Interviewer: The target is FMN dependent NADH:quinone oxidoreductase from Gammaproteobacteria.

Target sequence: MSKVLVLKSSILAGYSQSNQLSDYFVEQWREKHSADEITVRDLAANPIPVLDGELVGALRPSDAPLTPRQQEALALSDELITELKAHDVIVIAAPMYNFNISTQLKNYFDLVARAGVTFRYTEKGPEGLVTGNAMWSIGVKPSLSPAAVGSIKMAQRIW

Starting binder: ESILERLKKIFGEDIDYESLSPGLFVFSKRINGKIVFIIVASDPDVEKNKKLLSKSKVFNRVLN

Predicted structure:
């Protein structure tokens, strides 16, 4: 029995084609693997906060007391990482806008990308800890800004 | 920079990918017993895209 996680990143109030294609994948998976558990996380319906300067401080080791906002973000980060680790198949359906991912999906990757937890730095650069290089490699190498999403900065930041 | 080149920078040269149409691309990689599968779509014709996916080698390899 496998556990499947599907990340939906629709940006529209109406039905997007990427969500419909992920629904098609789920239908096909259930037909072939009826005993498998499928978890769908809809990032539009359950938005993830932007990783700003205050929240990035929560994700690094620190002696300082956490603000309530930081505590909530850290708890969410732990929840998302636990969810990610618990699944065998990670499915992402994304619209193509010049190979740029949605803001919702970026916020997800930013919140799960934690040094020493989901990746580590090596002399050859960052390396994923959850699914080897896959989690690091889902456009999840750290990215410095949205303007760099289609560049090497996306890889450096996200994972 | 092509979508394939971007994915190779992110996932390394050993990725399993397929361009099913100008507006539909699939990618997978198996790492440490986990599978990552990505569907990237810009073509609005969902029924055409479903038909293309059903015949995709990458899609069916992940499914099986």
């Amino acid at each position: 029995m496998s556990k499947v996680l599907v990340l939906k990143s629709s940006i529209l109030a109406g039905y997007s084609q990427s969500n419909q294609l992920s629904d098609y994948f789920v239908e096909q998976w259930r037909e072939k693997h009826s005993a498998d558990e499928i978890t769908v996380r809809d990032l539009a319906a359950n938005p993830i906060p932007v990783l700003d300067g205050e929240l990035v401080g929560a994700l690094r080791p620190s002696d300082a007391p956490l603000t309530p906002r930081q505590q909530e973000a850290l708890a969410l980060s732990d929840e998302l990482i636990t969810e990610l680790k618990a699944h065998d198949v990670i499915v992402i359906a994304a619209p193509m806008y010049n190979f740029n991912i949605s803001t919702q999906l970026k916020n997800y990757f930013d919140l799960v990308a934690r040094a020493g937890v989901t990746f580590r730095y090596t002399e050859k650069g960052p390396e994923g800890l959850v699914t080897g290089n896959a989690m690091w490699s889902i456009g999840v190498k750290p990215s410095l800004s949205p303007a760099a999403v289609g560049s090497i900065k996306m890889a450096q930041r996200i994972w | 920079e092509s979508i394939l080149e971007r994915l190779k920078k992110i996932f390394g040269e050993d990725i399993d990918y397929e361009s099913l149409s100008p507006g539909l691309f699939v990618f997978s990689k198996r790492i440490n017993g986990k599978i990552v599968f990505i569907i990237v779509a810009s073509d609005p014709d969902v029924e055409k895209n479903k038909k293309l996916l059903s015949k995709s080698k990458v899609f069916n390899r992940v499914l099986n």

Designer: Every structure and outcome here is a model's prediction, not an experimental measurement.

Interviewer: How do p.Phe11Leu, p.Val36His and p.Phe59Tyr affect the starting binder?

Designer: The binder's Phe11 and Val36 graze the target's Ala134 and Ile90, while Phe59, in its third helix, rests on the target's Tyr24, Phe25 and Gln28. This design probably underperforms the start by far. Tyr59 hydrogen-bonds to Gln28 but leaves Tyr24, and the binder shifts. Polar His36 may sit poorly against hydrophobic Ile90.

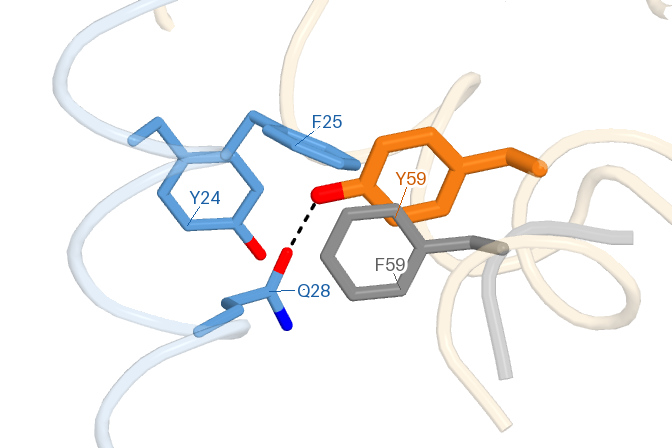
Binder swap p.Phe59Tyr beside target Tyr24, Phe25 and Gln28, with the old side chain gray, the new orange and target residues blue. These views use one predicted model apiece and draw its polar contacts as dashes; the text counts only contacts that most of the models share.

Interviewer: Were the binder to carry p.Ile38Tyr and p.Leu63Asn, how would it fare?

Designer: Ile38, on its third strand, touches target Ile92; Leu63, in its third helix, covers target Gln28 and Trp29. Likely far worse than the start. Tyr38 also reaches Ile138, but Asn63 keeps only Trp29, and the binder moves, losing a backbone bond to target Ala94. Added bulk may disturb the strand pairing.

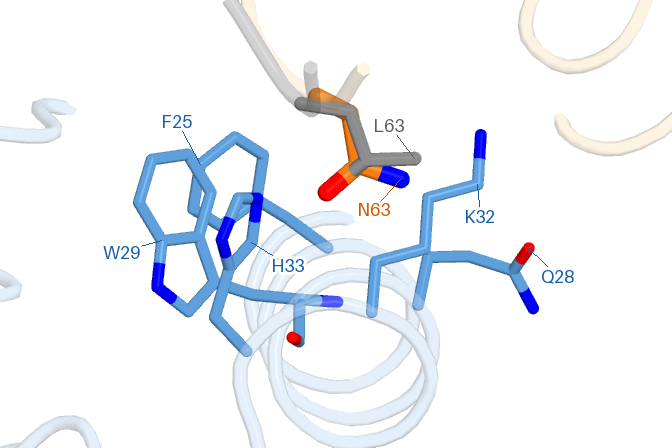
Binder p.Leu63Asn near target Gln28, Trp29 and His33.

Interviewer: Where does a design with p.Ile10Leu and p.Ala41Lys stand?

Designer: Ile10, in the first helix, makes a backbone bond to target Ser137; Ala41, on the third strand, pairs with target Ala94 and Met96. It is predicted behind the start. Leu10 meets Ile158, and Lys41 presses on Gln17, Ser18 and Leu21, perhaps too snug a spot for lysine.

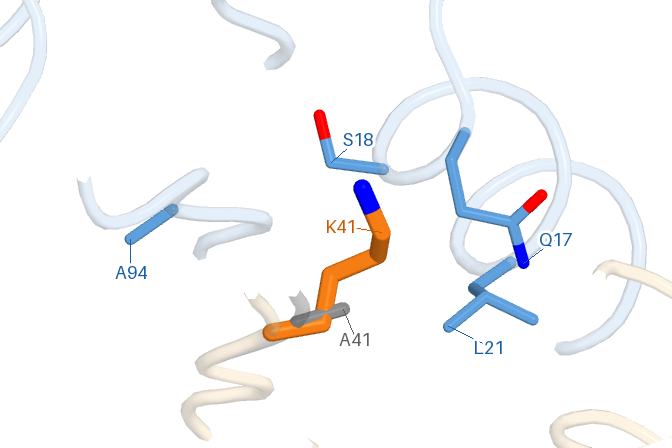
Binder p.Ala41Lys near target Gln17, Ser18 and Leu21.

Interviewer: Evaluate p.Glu1Arg, p.Lys9Glu and p.Val62Lys.

Designer: Only Val62, in the third helix, has a steady contact, with target Phe25. This probably underperforms the start badly. Lys62 gives up that ring for a backbone bond to His33. Replacing a hydrophobic contact with a charge is a plausible cause.

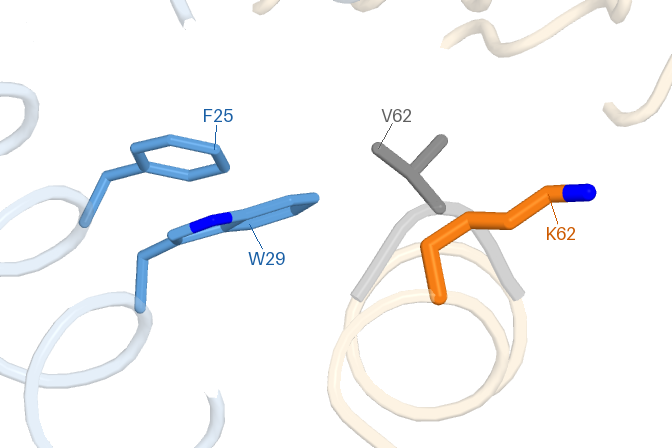
Binder p.Val62Lys near target Phe25 and Trp29.

Interviewer: What if the binder carried p.Leu7Ile and p.Val46Ile?

Designer: Leu7 has no steady partner; Val46, in a loop, touches target Gln17 and Gln20. Likely better than the start, so both swaps enter the working design. Ile46 extends to Leu21, which may improve hydrophobic packing, though Ile7 could contribute without touching the target.

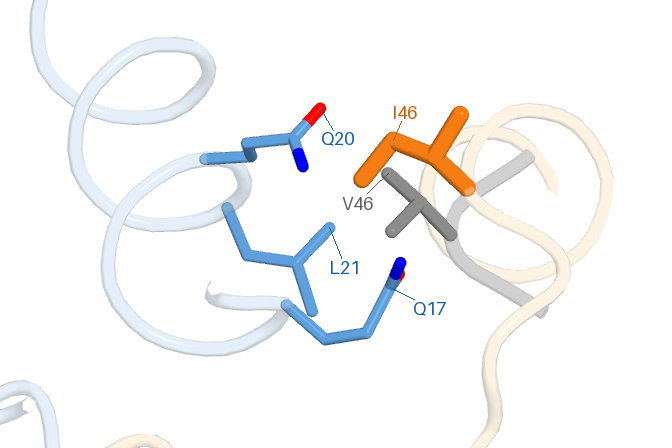
Binder p.Val46Ile near target Gln17, Gln20 and Leu21.

Interviewer: Where do p.Ala41Val, p.Lys50Arg and p.Phe59His leave it?

Designer: Ala41 now lies against target Gln17 and Ser18, Lys50 in the second helix against Tyr24, and Phe59 against Tyr24, Phe25 and Gln28. Behind the working design, by prediction. Arg50 holds Tyr24, while His59 releases it. Val41 adds Leu21, but binder Asn49 loses its bond to Gln17, possibly through crowding.

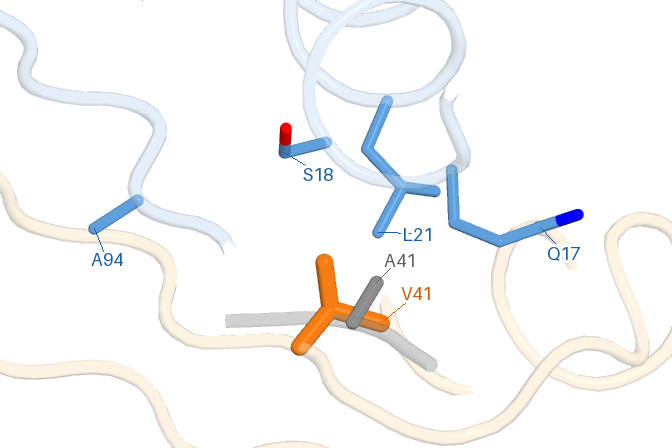
Binder p.Ala41Val near target Gln17, Ser18 and Leu21.

Interviewer: Assess p.Lys34Phe with p.Leu63Trp.

Designer: Lys34, on the third strand, hydrogen-bonds to the backbone of target Lys85 and His87; Leu63 covers Gln28 and Trp29. The pair probably falls far short of the working design. No reliable placement emerges, so I can only speculate: phenylalanine cannot make lysine's side-chain bonds, and tryptophan may be too large.

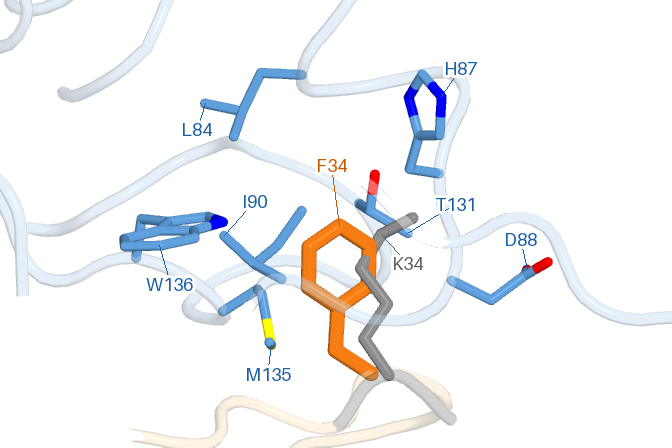
Binder p.Lys34Phe near target His87 and Asp88.

Interviewer: How would it fare with p.Ile39Met and p.Pro44Leu?

Designer: Ile39 pairs with the target strand at Ile92 and Ala94 and touches Leu21; loop residue Pro44 makes a backbone bond to target Gln17. Likely on par, so neither is kept. Met39 adds Ser22, and those backbone bonds survive, which may explain the tolerance.

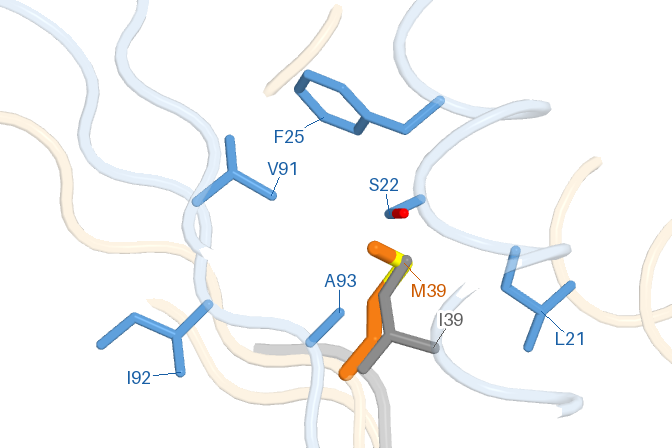
Binder p.Ile39Met near target Leu21, Ser22 and Ile92.

Interviewer: Where does p.Arg6Met with p.Leu53Tyr stand?

Designer: Arg6, in the first helix, brushes target Phe99; Leu53, in the second, sits on Leu21 and Tyr24. Predicted behind the working design. Met6 meets Asn100, and Tyr53 bonds to Leu21's backbone, but binder Asn49 and Lys50 lose Gln17 and Tyr24. The tyrosine may displace its helix.

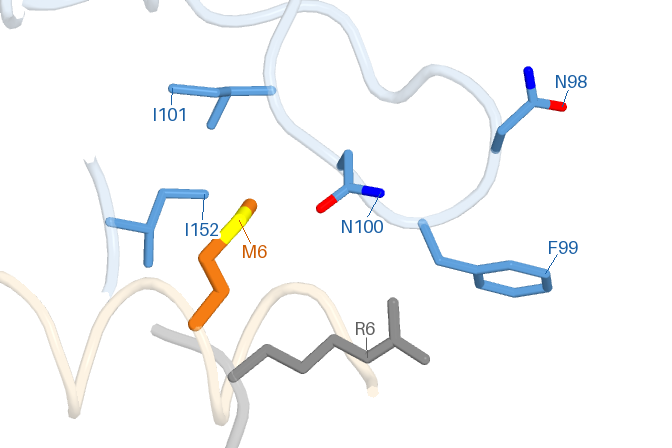
Binder p.Arg6Met near target Phe99 and Asn100.

Interviewer: Evaluate p.Arg6Gln, p.Pro44Glu and p.Ile46Thr.

Designer: Arg6 skims target Phe99, Pro44 bonds to Gln17, and Ile46 touches Gln17, Gln20 and Leu21. This probably outperforms the working design, and all three carry forward. Gln6 hydrogen-bonds to Asn100 and Phe99's backbone, while Glu44 loses steady contact and Thr46 retains only Gln17. Glutamine's amide plausibly suits that polar target loop, though its effect isn't isolated.

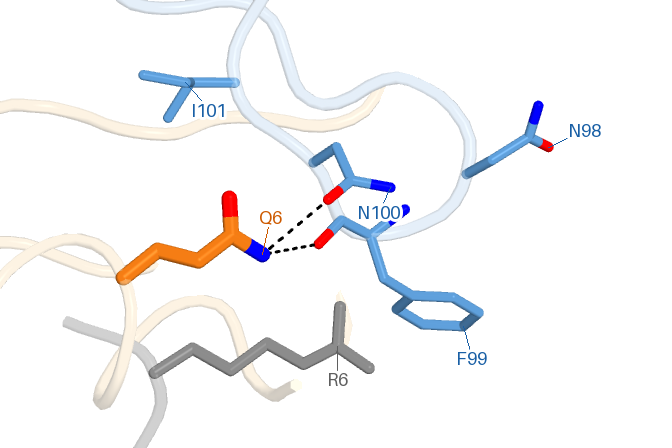
Binder p.Arg6Gln near target Phe99 and Asn100.

Interviewer: Suppose it carried p.Asn32Gln, p.Lys50Arg and p.Phe59Asn?

Designer: Loop residue Asn32 touches target Met135, Lys50 touches Tyr24, and Phe59 spans Tyr24, Phe25 and Gln28. Likely on par; the working design stays. Gln32 moves to Thr131, Arg50 holds Tyr24, and Asn59 keeps only Phe25. A ring at binder position 59 seems dispensable.

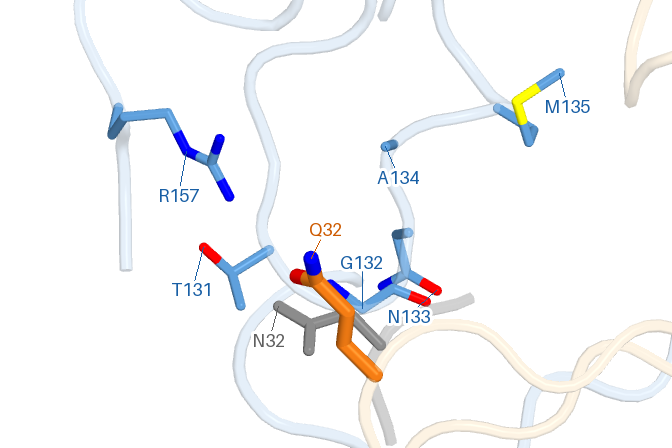
Binder p.Asn32Gln near target Thr131 and Met135.

Interviewer: Where would p.Ala41Asp and p.Leu63Asn put it?

Designer: Ala41 nestles against target Gln17 and Ser18; Leu63 lies over Gln28, Trp29 and Lys32. Behind the working design, the prediction says. Asp41 hydrogen-bonds to Gln17 and Ser18, but Asn63 leaves Trp29 and Lys32. The new bonds may not repay enclosing a charge and losing hydrophobic cover.

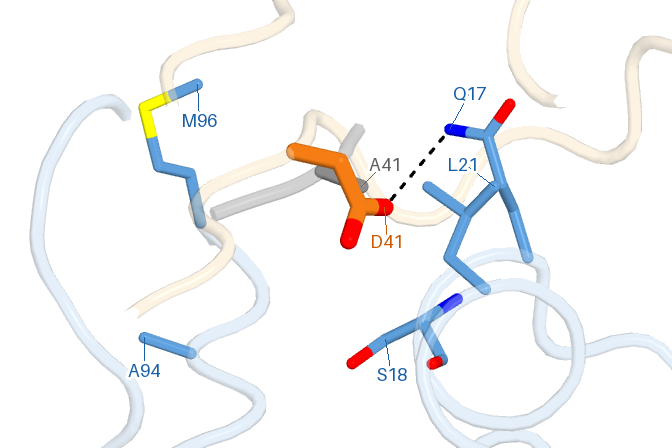
Binder p.Ala41Asp near target Gln17, Ser18 and Leu21.

Interviewer: What is the effect of p.Ile31Leu, p.Asn49Gly and p.Leu63Phe?

Designer: Ile31, on the second strand, touches target Met135 and Trp136; Asn49, in the second helix, bonds to Gln17; Leu63 covers Gln28, Trp29 and Lys32. It probably underperforms the working design. Leu31 moves to Trp159 and Phe63 adds Phe25, but Gly49 loses the bond and may loosen its helix.

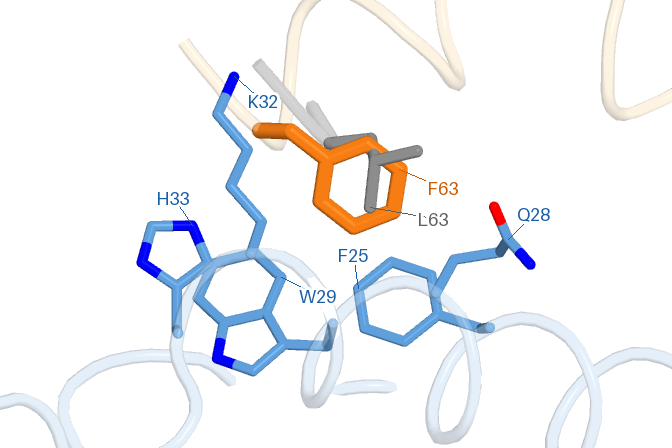
Binder p.Leu63Phe near target Phe25, Gln28 and Trp29.

Interviewer: And were it to carry p.Ile38Val and p.Lys50Glu?

Designer: Ile38 rests on target Ile92, and Lys50 on Tyr24. Likely worse than the working design. Both contacts persist, and Val38 adds Met135, so the contacts don't explain the drop.

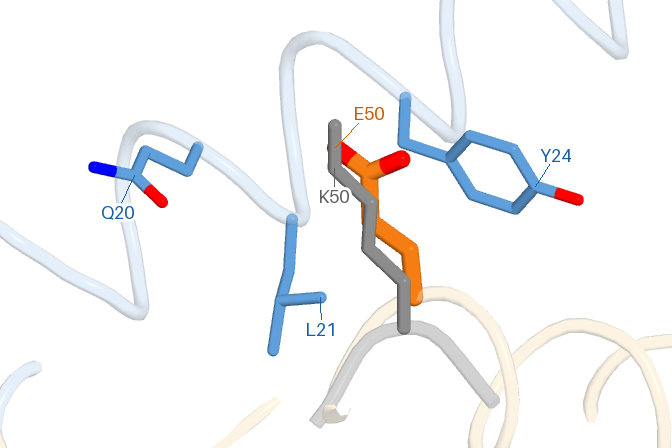
Binder p.Lys50Glu near target Gln20, Leu21 and Tyr24.

Interviewer: Where does p.Leu53Trp with p.Leu63Phe stand?

Designer: The leucines lie along one target helix, Leu53 on Leu21 and Tyr24, Leu63 on Gln28, Trp29 and Lys32. Far behind the working design, as modelled. Trp53 keeps its partners, but Phe63 holds only Trp29, and binder Thr46 slips off Gln17. Together the large rings may keep the helices from seating.

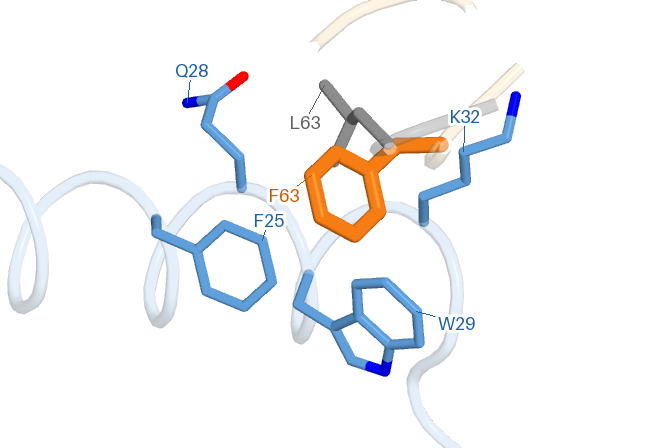
Binder p.Leu63Phe near target Gln28, Trp29 and Lys32.

Interviewer: Evaluate p.Ile39Leu, p.Leu53Phe and p.Phe59Val.

Designer: Ile39 and Leu53 share target Leu21, Leu53 and Phe59 share Tyr24, and Phe59 also touches Phe25 and Gln28. This probably matches the working design, which stays. Leu39 adds Ser18, Ser22 and Ala93, Phe53 reaches Phe25, and Val59 retains only Phe25. Shrinking one side chain may make room for another.

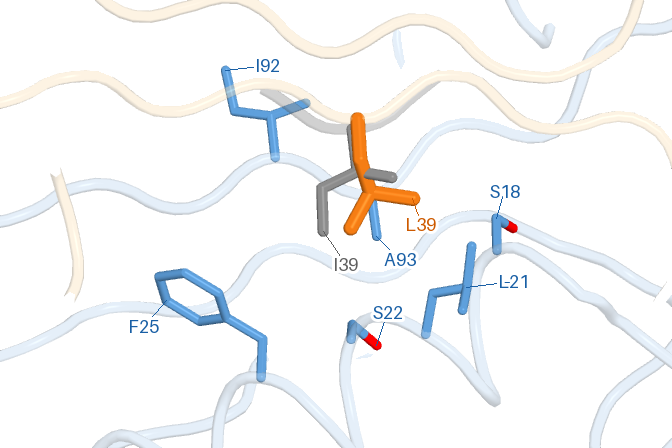
Binder p.Ile39Leu near target Ser18, Leu21, Ser22 and Ala93.

Interviewer: How would it do with p.Gly23Ser and p.Asp43Gly?

Designer: Both sit in loops: Gly23 grazes target Met96, while Asp43 touches Leu12 and bonds to Gln17's backbone. Likely on par, and not kept. Ser23 changes little and Gly43 loses those contacts, but binder Thr46 gains a bond to Gln20, perhaps compensating.

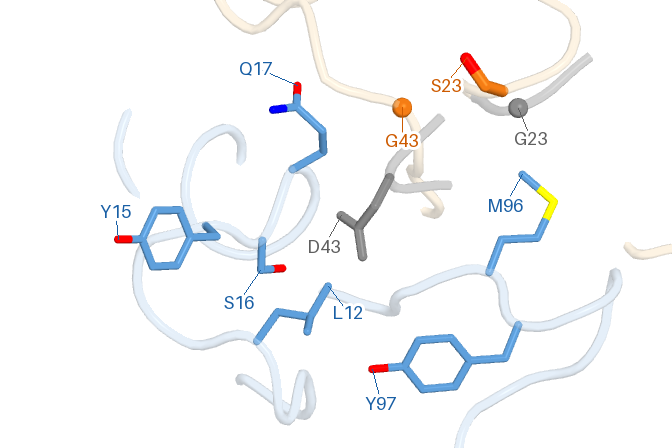
Binder p.Asp43Gly and p.Gly23Ser near target Leu12, Gln17 and Met96.

Interviewer: Where do p.Ser19Ile, p.Phe25Met and p.Thr46Ile place it?

Designer: Ser19 has no steady partner, the binder's own Phe25, on its second strand, touches target Met96, and Thr46 touches Gln17. Predicted level with the working design, which stays. Met25 holds Met96, and Ile46 regains Gln20 and Leu21, but binder Asn49 loses its Gln17 bond. The changes may cancel.

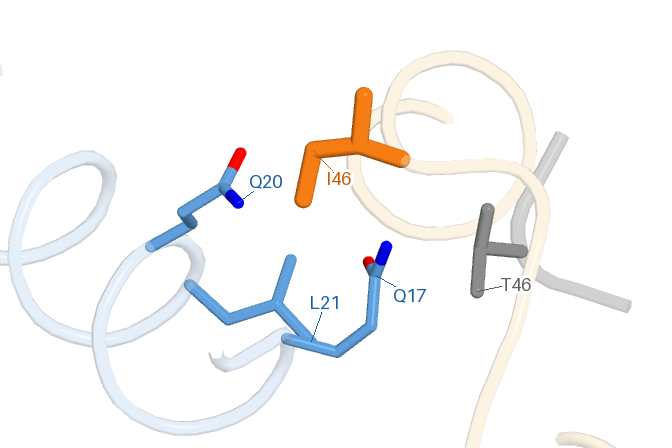
Binder p.Thr46Ile near target Gln17, Gln20 and Leu21, with the old binder laid onto the new pose.

Interviewer: Assess p.Ile10Val, p.Lys34His and p.Ile38Ala.

Designer: Ile10 touches target Phe109, Lys34 bonds to the backbone of Lys85 and His87, and Ile38 rests on Ile92. It probably underperforms the working design. Val10 moves to Trp136, His34 turns to Gly132 and Asn133, and Ala38 scarcely reaches Ile92. Shorter side chains may weaken both ends of that strand.

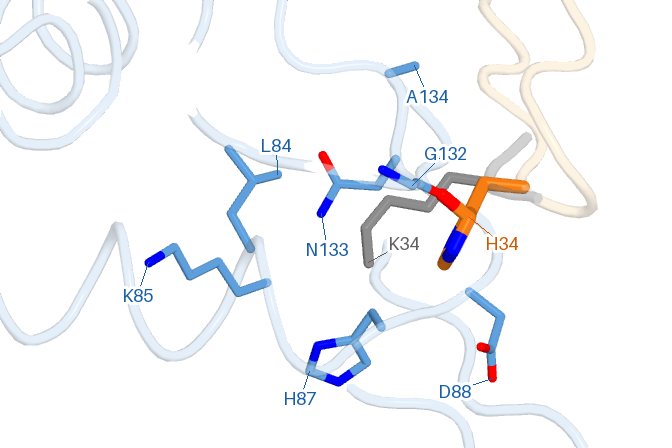
Binder p.Lys34His near target Lys85, His87, Gly132 and Asn133.

Interviewer: Which design is best overall?

Designer: The tenth, predicted better than the start, with a confidently modelled interface. It carries p.Arg6Gln, p.Leu7Ile, p.Pro44Glu and p.Val46Thr.

Its sequence: ESILEQIKKIFGEDIDYESLSPGLFVFSKRINGKIVFIIVASDEDTEKNKKLLSKSKVFNRVLN

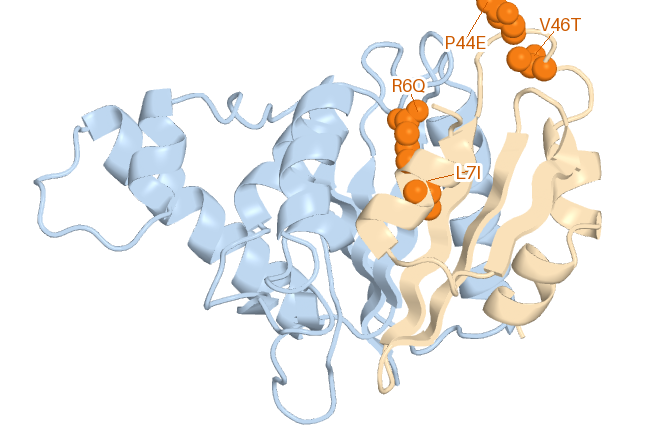
The final complex, target pale blue and binder pale orange, with side chains changed from the start as orange spheres.

Interviewer: What does this target want from a binder?

Designer: The predictions favor a binder strand, Ile35 to Ala41, paired with the target's Asp88 to Met96. Along it they favor Lys34 for hydrogen bonds, a mid-sized isoleucine at 38, a hydrophobic residue at 39 and a small alanine at 41. Against the target helix from Gln17 to Lys32, they favor Asn49's amide and moderate hydrophobic side chains: Leu53, Val62 and Leu63. Binder Gln6 offers polar bonds to target Phe99 and Asn100, while Ile10 covers Phe109. Binder positions 46 and 59 look more forgiving.

Swaps always came in groups, so each preference is an inference. Still, the predictions argue against enlarging binder position 41, resizing 38, charging 62, putting tyrosine or tryptophan at 53, and replacing Lys34 or Leu63 with rings or Leu63 with asparagine.